Q: The target is a bacterial UspA domain-containing protein: MLKPASILVPTDFSEHSDKAFAEALDIAQQYKAKLYLLHVIHEDIHACGADYCLSDELMRQVEDNIYSGAKQSLQQQLEKFPQAKNVEVVTEVRRGVPAEQIIEVQEKKGIDLIVISPLGRTGLAKYFVGSVTKNVVKGAKSSVLIVR

The starting minibinder is: QSSSSRRRRSKKLRFIRRILRYLLRQFNRFAKNSKDGDDDDDAELLASYIKLISRILEELKKQQ

Predicted complex (target, then binder):
């Protein structure tokens, strides 16, 4: 716990998640830990009912574009942070409910430490702990570091 | 129009708005990172977003 071997950093590409990533890079470099940079595509983005959805072909193109765009955004995050060159960083894209996917990755990969921002894209500044962070703290079996 | 049909159209508009908002946000992110001009890969990426958005808008027009 005091010496993490593996670190998980969820990102939504916001400035808040960037602060968490920068802090996690410092920790990973100090302890020579492997860092997983994770983006979860929220299942609600393309959820639709059969009676109002787009055609199957168009929906497949939307889903492919969302997935490839997320992968490219993760690669751009590595370029945005030169410190990442000194750390073993693995990028990953998941689809689903963010908190559930973060916890699943933590368990499946045996993550020692989750580094996460309390704020998301919601814009509720007076409530600085978002639902994703709250649910991760409740459900994760690893240590969780909240970076403001 | 029936109440069922109006509710279905309203759900479709919200769904399309959600997708378009996401795609436009991604487009803007890539456009900002591609400020060094003539990279064929960057232009191709941005064009793919424009094509996809256009197809979605055409689908919306068909429902009128």
């Amino acid at each position: 716990m005091l010496k993490p071997a593996s670190i998980l950093v969820p990102t939504d590409f916001s400035e808040h998640s960037d602060k968490a990533f920068a802090e996690a890079l410092d920790i990973a470099q100090q302890y020579k830990a492997k860092l997983y940079l994770l983006h979860v595509i929220h299942e609600d983005i393309h959820a639709c009912g059969a009676d109002y959805c787009l055609s199957d072909e168009l929906m497949r193109q939307v889903e492919d574009n969302i997935y490839s765009g997320a992968k490219q955004s993760l690669q751009q995050q590595l370029e945005k942070f030169p410190q990442a060159k000194n750390v073993e960083v693995v990028t990953e894209v998941r689809r689903g409910v963010p908190a559930e996917q973060i916890i699943e990755v933590q368990e499946k990969k045996g993550i020692d430490l989750i580094v996460i921002s309390p704020l998301g894209r919601t814009g509720l500044a007076k409530y600085f702990v978002g639902s994703v962070t709250k649910n991760v703290v409740k459900g994760a079996k690893s240590s969780v570091l909240i970076v403001r | 129009q029936s109440s069922s049909s109006r509710r279905r159209r309203s759900k479709k508009l919200r769904f399309i708005r959600r997708i378009l908002r996401y795609l436009l946000r991604q487009f803007n992110r890539f456009a900002k990172n591609s400020k060094d001009g003539d990279d064929d890969d960057d232009a191709e990426l941005l064009a793919s977003y424009i094509k996809l958005i256009s197809r979605i808008l055409e689908e919306l027009k068909k429902q009128q």

Every structure and binding outcome here is computed, with designs judged on predicted interfaces rather than measurements.

Binder R9 has no steady target contact, and binder L45 grazes target Q72. Tell me what R9K with L45V does to predicted affinity.

A: Lowers it. K9 makes no steady contact either, and V45 still grazes Q72. Binder R18 and Q26 lose hydrogen bonds to target I45 and S73, though others form. This design cannot separate the substitutions.

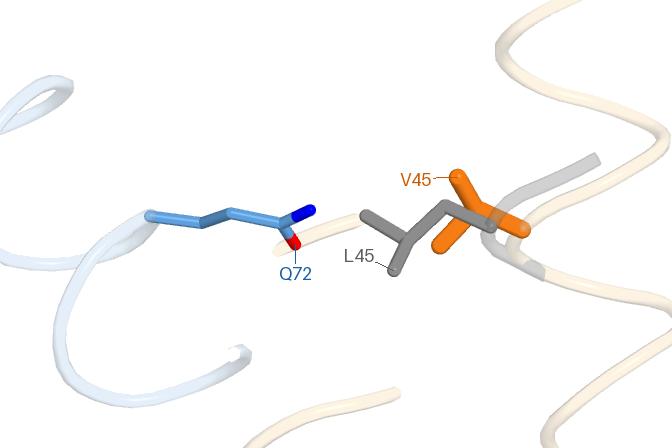
L45V beside target Q72, with the old side chain gray, the new one orange and target residues blue. In every panel, a dashed line is a polar contact in that particular model; only those that persist from model to model count as bonds in the text.

Q: Could L45V alone, shortening that binder residue near target Q72, weaken the interaction?

A: Yes, it is predicted to. V45 has no steady contact, and the same hydrogen bonds disappear, so R9K is not needed for the loss. Valine's shorter reach and poorer fit in helices may both matter.

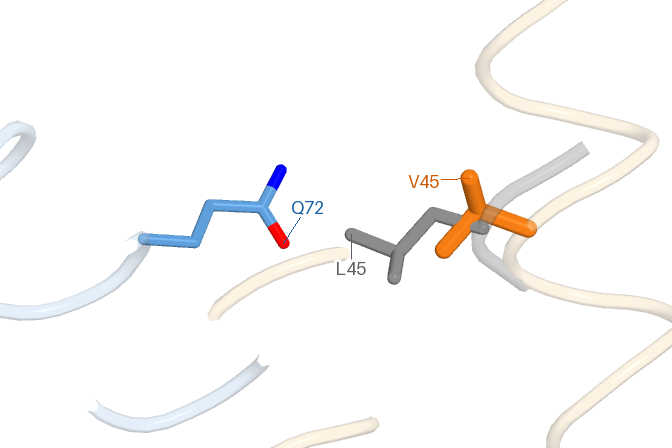
L45V near target Q72.

Q: Binder F15 nestles among target H46, A47, C48, Y52, C53, L54 and M59, while binder S54 and Q63 lack steady contacts. Is F15H with S54E and Q63L likely to gain or lose affinity?

A: Likely to lose it. H15 hydrogen-bonds to the backbone of target A47 but keeps only C48 and M59 as packing partners. E54 and L63 stay off the interface. A smaller, polar ring in this largely hydrophobic pocket is the probable cause, though it is not isolated.

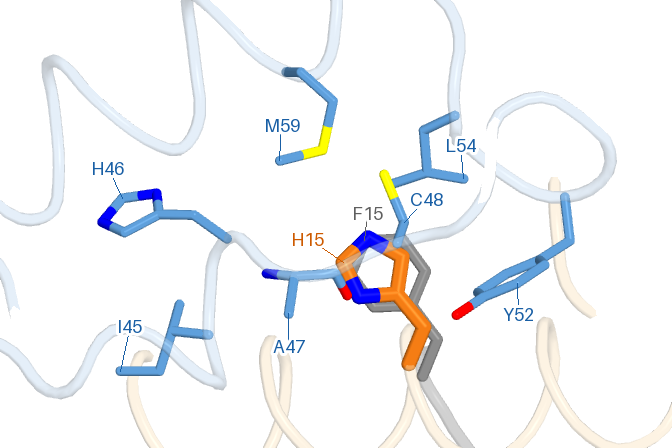
F15H among target H46, A47, C48, Y52, L54 and M59.

Q: Binder S5 has no steady target contact. How is predicted binding affected by S5D?

A: It isn't, really. D5 also stays clear of the target, which probably explains why the charge is tolerated. The baseline remains the starting design.

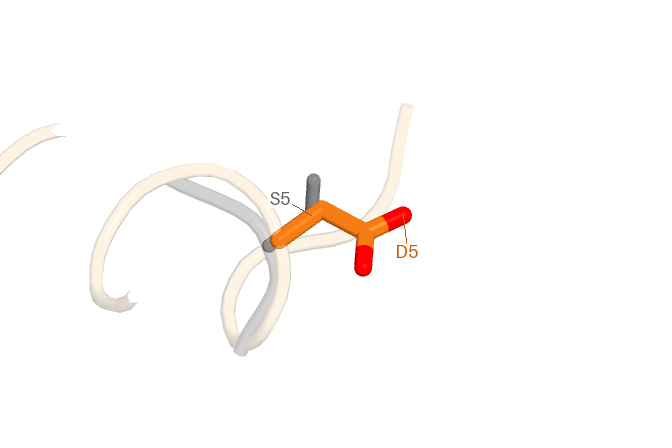
S5D, with no target residue close enough to draw.

Q: Binder E59 rests against target L54. Is E59S predicted to bind more tightly or more loosely than the baseline?

A: Neither; about as well, and it is not kept. S59 only brushes L54, suggesting that glutamate's contact there contributes little.

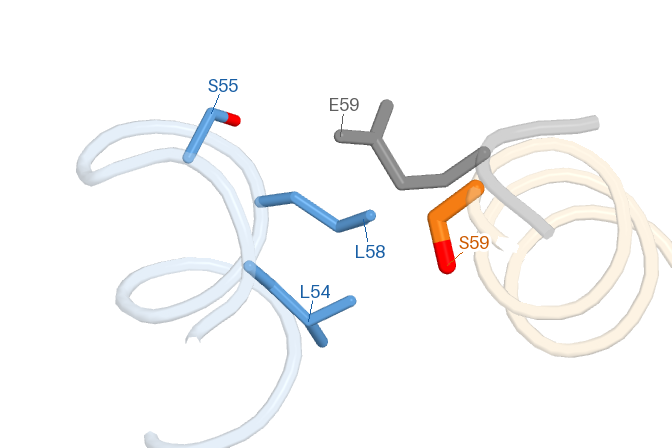
E59S near target L54, S55 and L58.

Q: Binder F15 fills the pocket between target H46 and M59. Tell me what F15Q alone does to predicted affinity.

A: Lowers it sharply. Q15 hydrogen-bonds to the backbone of target I45 but loses the ring's packing, and binder R18 loses bonds to the D44 and I45 backbone. As with histidine, a polar bond seems a poor trade for buried hydrophobic surface.

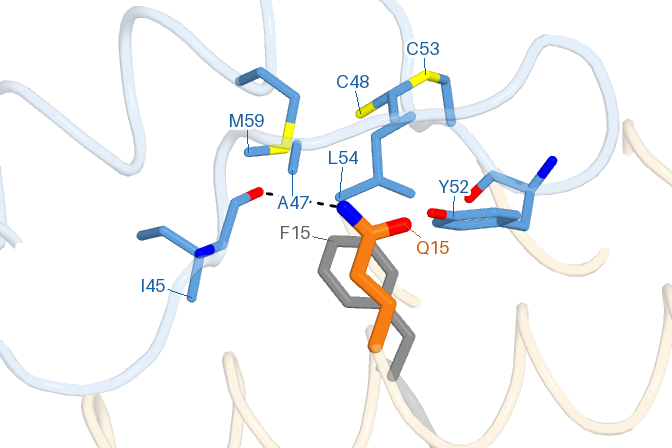
F15Q among target I45, A47, C48, Y52, C53, L54 and M59.

Q: Binder K12 lies against target Y52. Could K12Y weaken the interaction?

A: Unlikely; it should stay similar, so the baseline stands. Y12 contacts target Y52 and C53, while binder R18 loses its bond to target I45. Lysine's charge appears dispensable here.

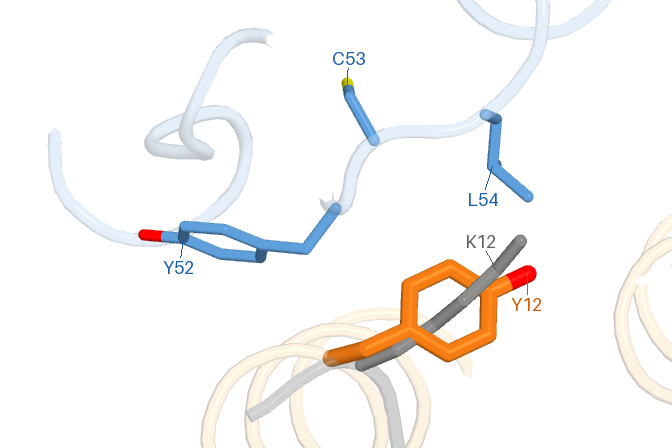
K12Y beside target Y52, C53 and L54.

Q: Binder K12 touches target Y52, binder N33 hydrogen-bonds to target Q76, and binder L52 sits against target Q61, V62 and N65. Assess whether K12I with N33S and L52I is likely to gain or lose affinity.

A: Likely to lose a great deal. No reliable bound arrangement emerges, so there are no new contacts to read. Isoleucine branches close to the backbone and may fit poorly, but no single substitution can be blamed.

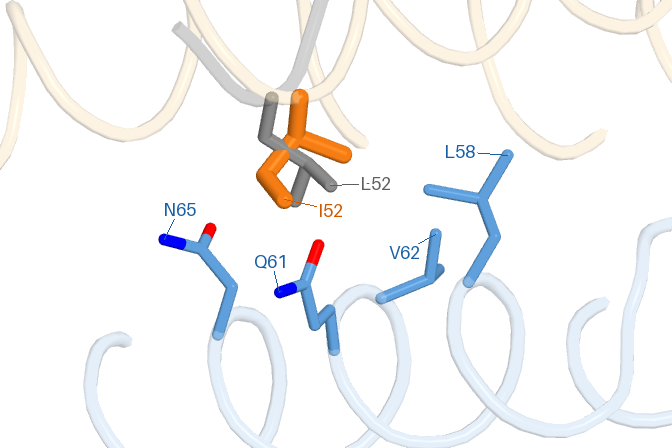
L52I beside target L58, Q61, V62 and N65.

Q: Binder Y49 leans on target N65, and binder L45 grazes target Q72. How is predicted binding affected by Y49H with L45V?

A: Negatively. H49 keeps the N65 contact and adds a hydrogen bond to it, while V45 still skims Q72. L45V is unfavorable alone, so histidine need not be at fault.

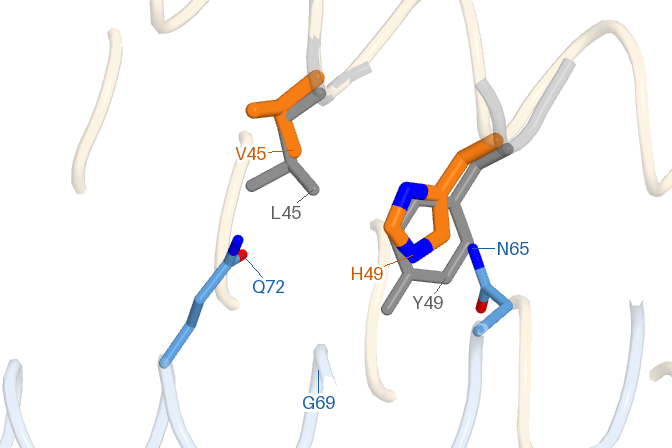
Y49H and L45V near target N65, G69 and Q72.

Q: Binder L52 meets target Q61, V62 and N65. Is L52F predicted to bind more tightly or more loosely?

A: Far more loosely. F52 also reaches target L58, but the binder shifts: its F15 leaves target H46 and A47, and its R8 leaves target D51. The ring is probably too bulky to sit against this helix without disturbing the rest.

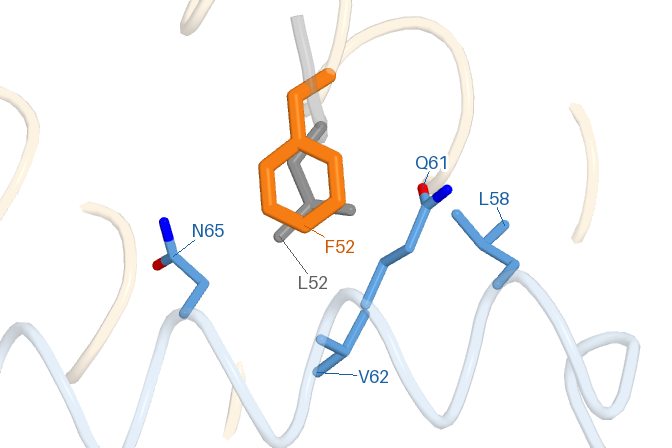
L52F against target L58, Q61, V62 and N65.

Q: Binder R55 lies along target L58 and hydrogen-bonds to target Q61. Tell me what R55Q does to predicted affinity.

A: Lowers it. Q55 keeps L58 but loses the Q61 bond, and binder R18 and Q26 also lose contacts. Arginine's long chain and hydrogen-bonding tip apparently serve both target residues at once.

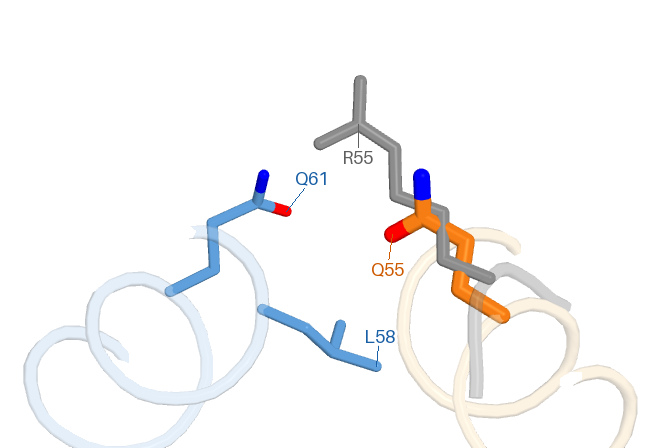
R55Q beside target L58 and Q61.

Q: Binder F30 covers target G69, Q72 and Q76, binder Y49 touches target N65, and binder E59 touches target L54. Could F30I with Y49H and E59H weaken the interaction?

A: Unlikely; it should strengthen it, and this becomes the baseline. I30 retains G69 and Q72, and its backbone hydrogen-bonds to Q76. H49 bonds to N65, and H59 keeps L54. Binder Q26 trades target S73 for the I66 backbone, and binder R8 forms a salt bridge with target D51. The helices may seat better, but the credit cannot be divided.

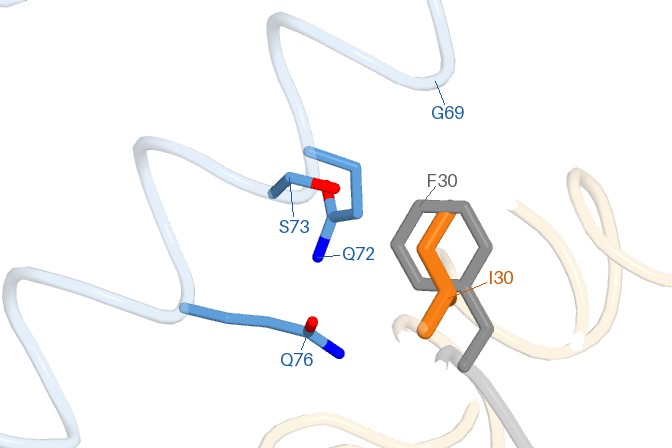
F30I beside target G69, Q72, S73 and Q76.

Q: Binder S34, in a loop, brushes target Q76, and binder R55 contacts target L58 and Q61. Is S34I with R55L likely to gain or lose affinity?

A: Likely to lose it. I34 remains marginal, L55 keeps only L58, and binder F15 loses target L54. The missing Q61 bond echoes R55Q and plausibly matters, though S34I could contribute.

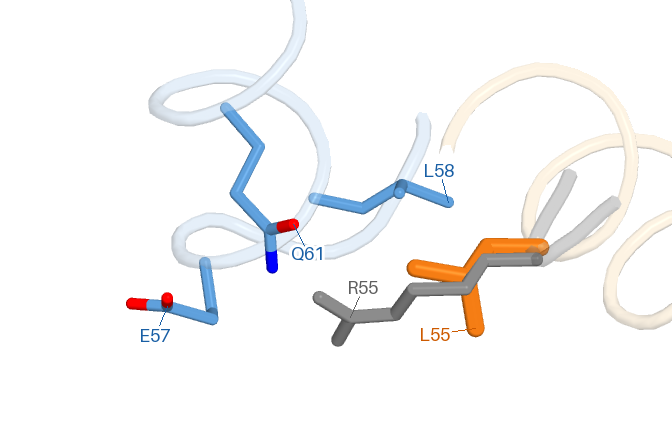
R55L near target E57, L58 and Q61.

Q: Binder R18 hydrogen-bonds to the backbone of target D44, I45 and A47, and binder R29 rests on target F13. How is predicted binding affected by R18Q with R29P?

A: Very negatively, with no dependable placement of the binder. Glutamine is unlikely to reproduce arginine's spread of bonds, and proline tends to break helices. Either could be responsible.

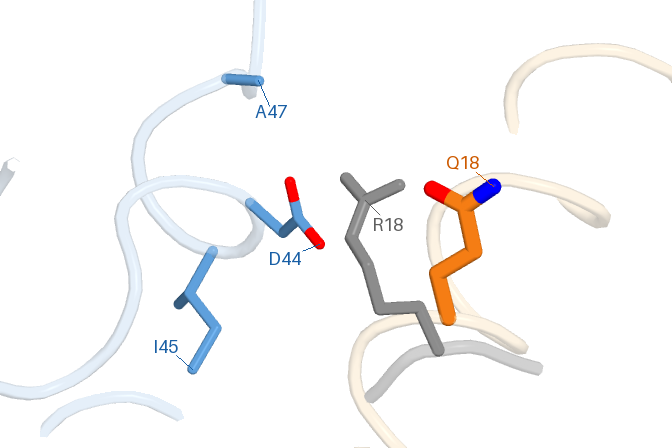
R18Q near target D44, I45 and A47.

Q: Binder L23 lightly touches target N65 and I66, while binder I30 contacts target G69, Q72 and Q76. Is L23K with I30L predicted to bind more tightly or more loosely?

A: Far more loosely, and again the bound position is uncertain. Lysine may put a charge where the binder's helices and the target need hydrophobic packing, but I30L's part is unknown.

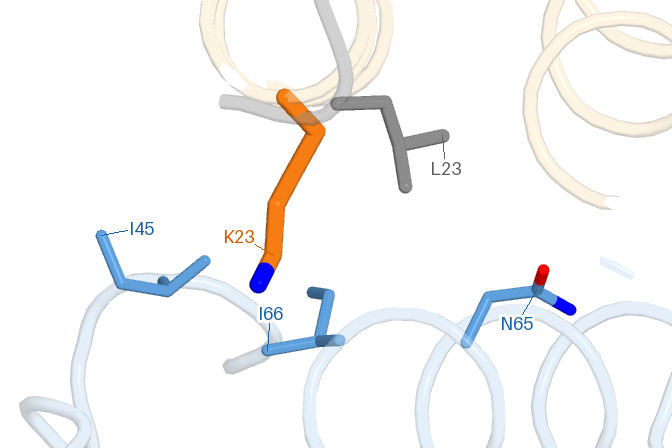
L23K overlaid on the baseline pose, near target I45, N65 and I66.

Q: Binder I56 presses on target L58. Tell me what I56L does to predicted affinity.

A: Raises it, giving a new baseline. L56 still touches L58, and the salt bridge from binder R8 to target D51 disappears, so the contacts don't explain the gain. Leucine's shape or stronger preference for helices might.

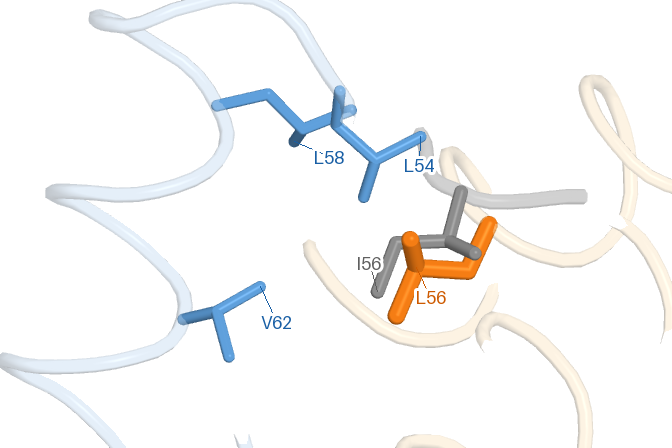
I56L near target L54, L58 and V62.

Q: Binder K12 still lies against target Y52. Could K12A weaken the interaction?

A: Yes, it likely does. A12 still touches Y52, but binder R18 loses its bonds to the target D44, I45 and A47 backbone, despite new contacts elsewhere. Since tyrosine is tolerated, a long side chain here may help position the helix.

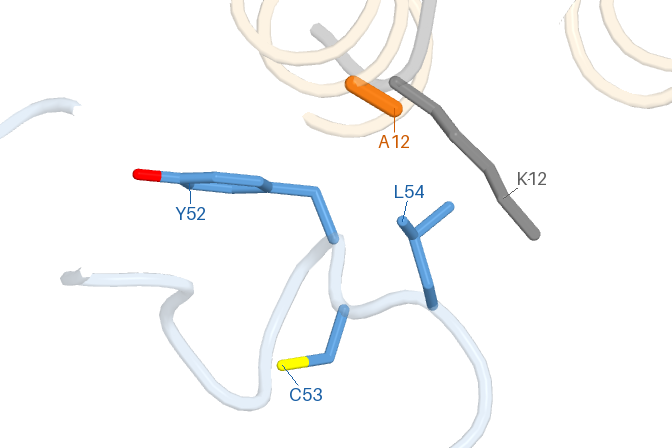
K12A beside target Y52, C53 and L54.

Q: In the baseline, binder D42 touches and hydrogen-bonds to target Q72, and binder Q63 has no steady contact. Is D42E with Q63L likely to gain or lose affinity?

A: Likely to gain it, and both are kept. E42 retains Q72 and also bonds to target Q76, while L63 stays off the interface. Glutamate's extra reach is a plausible reason, although neither substitution appears alone.

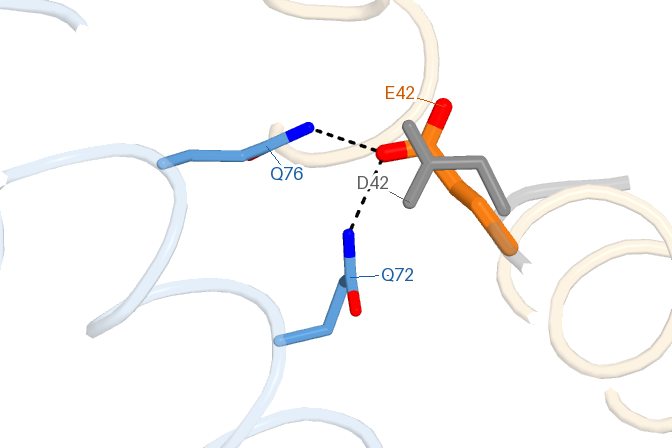
D42E beside target Q72 and Q76.

Q: Which design is best overall?

A: That last one, carrying F30I, D42E, Y49H, I56L, E59H and Q63L. It is predicted to bind far better than the start, with a confidently modelled interface: QSSSSRRRRSKKLRFIRRILRYLLRQFNRIAKNSKDGDDDDEAELLASHIKLISRLLEHLKKLQ

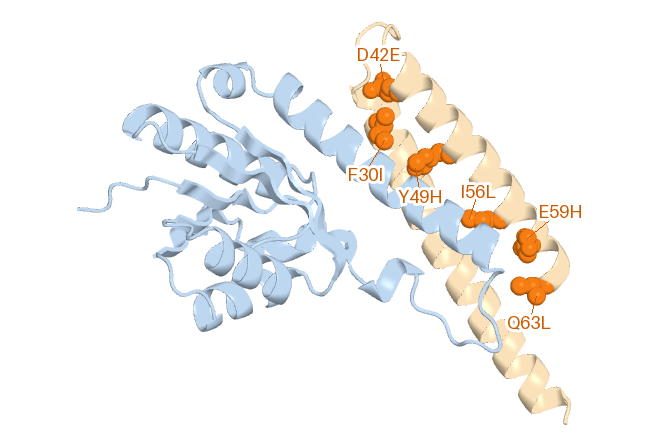
The final complex, with the target pale blue, the binder pale orange and side chains that differ from the start as orange spheres.

Q: What does this target want from a binder?

A: On the binder's first helix, the predictions favor a hydrophobic ring, F15, in the pocket around target C48, Y52, L54 and M59. They also favor a long side chain at binder position 12 against target Y52, and keeping R18 to bond to the target backbone at D44, I45 and A47.

On the second helix, they favor leucine at binder positions 45, 52 and 56, and arginine at 55 to span target L58 and Q61. The target's N65, Q72 and Q76 appear to suit hydrogen-bonding partners such as binder H49 and E42, with I30 packed nearby, though these gains come only in combinations.

They disfavor polar replacements at binder position 15, alanine at 12, valine at 45, phenylalanine at 52 and shorter side chains at 55. Lysine at 23 and proline at 29 are also suspect, though neither is assessed alone.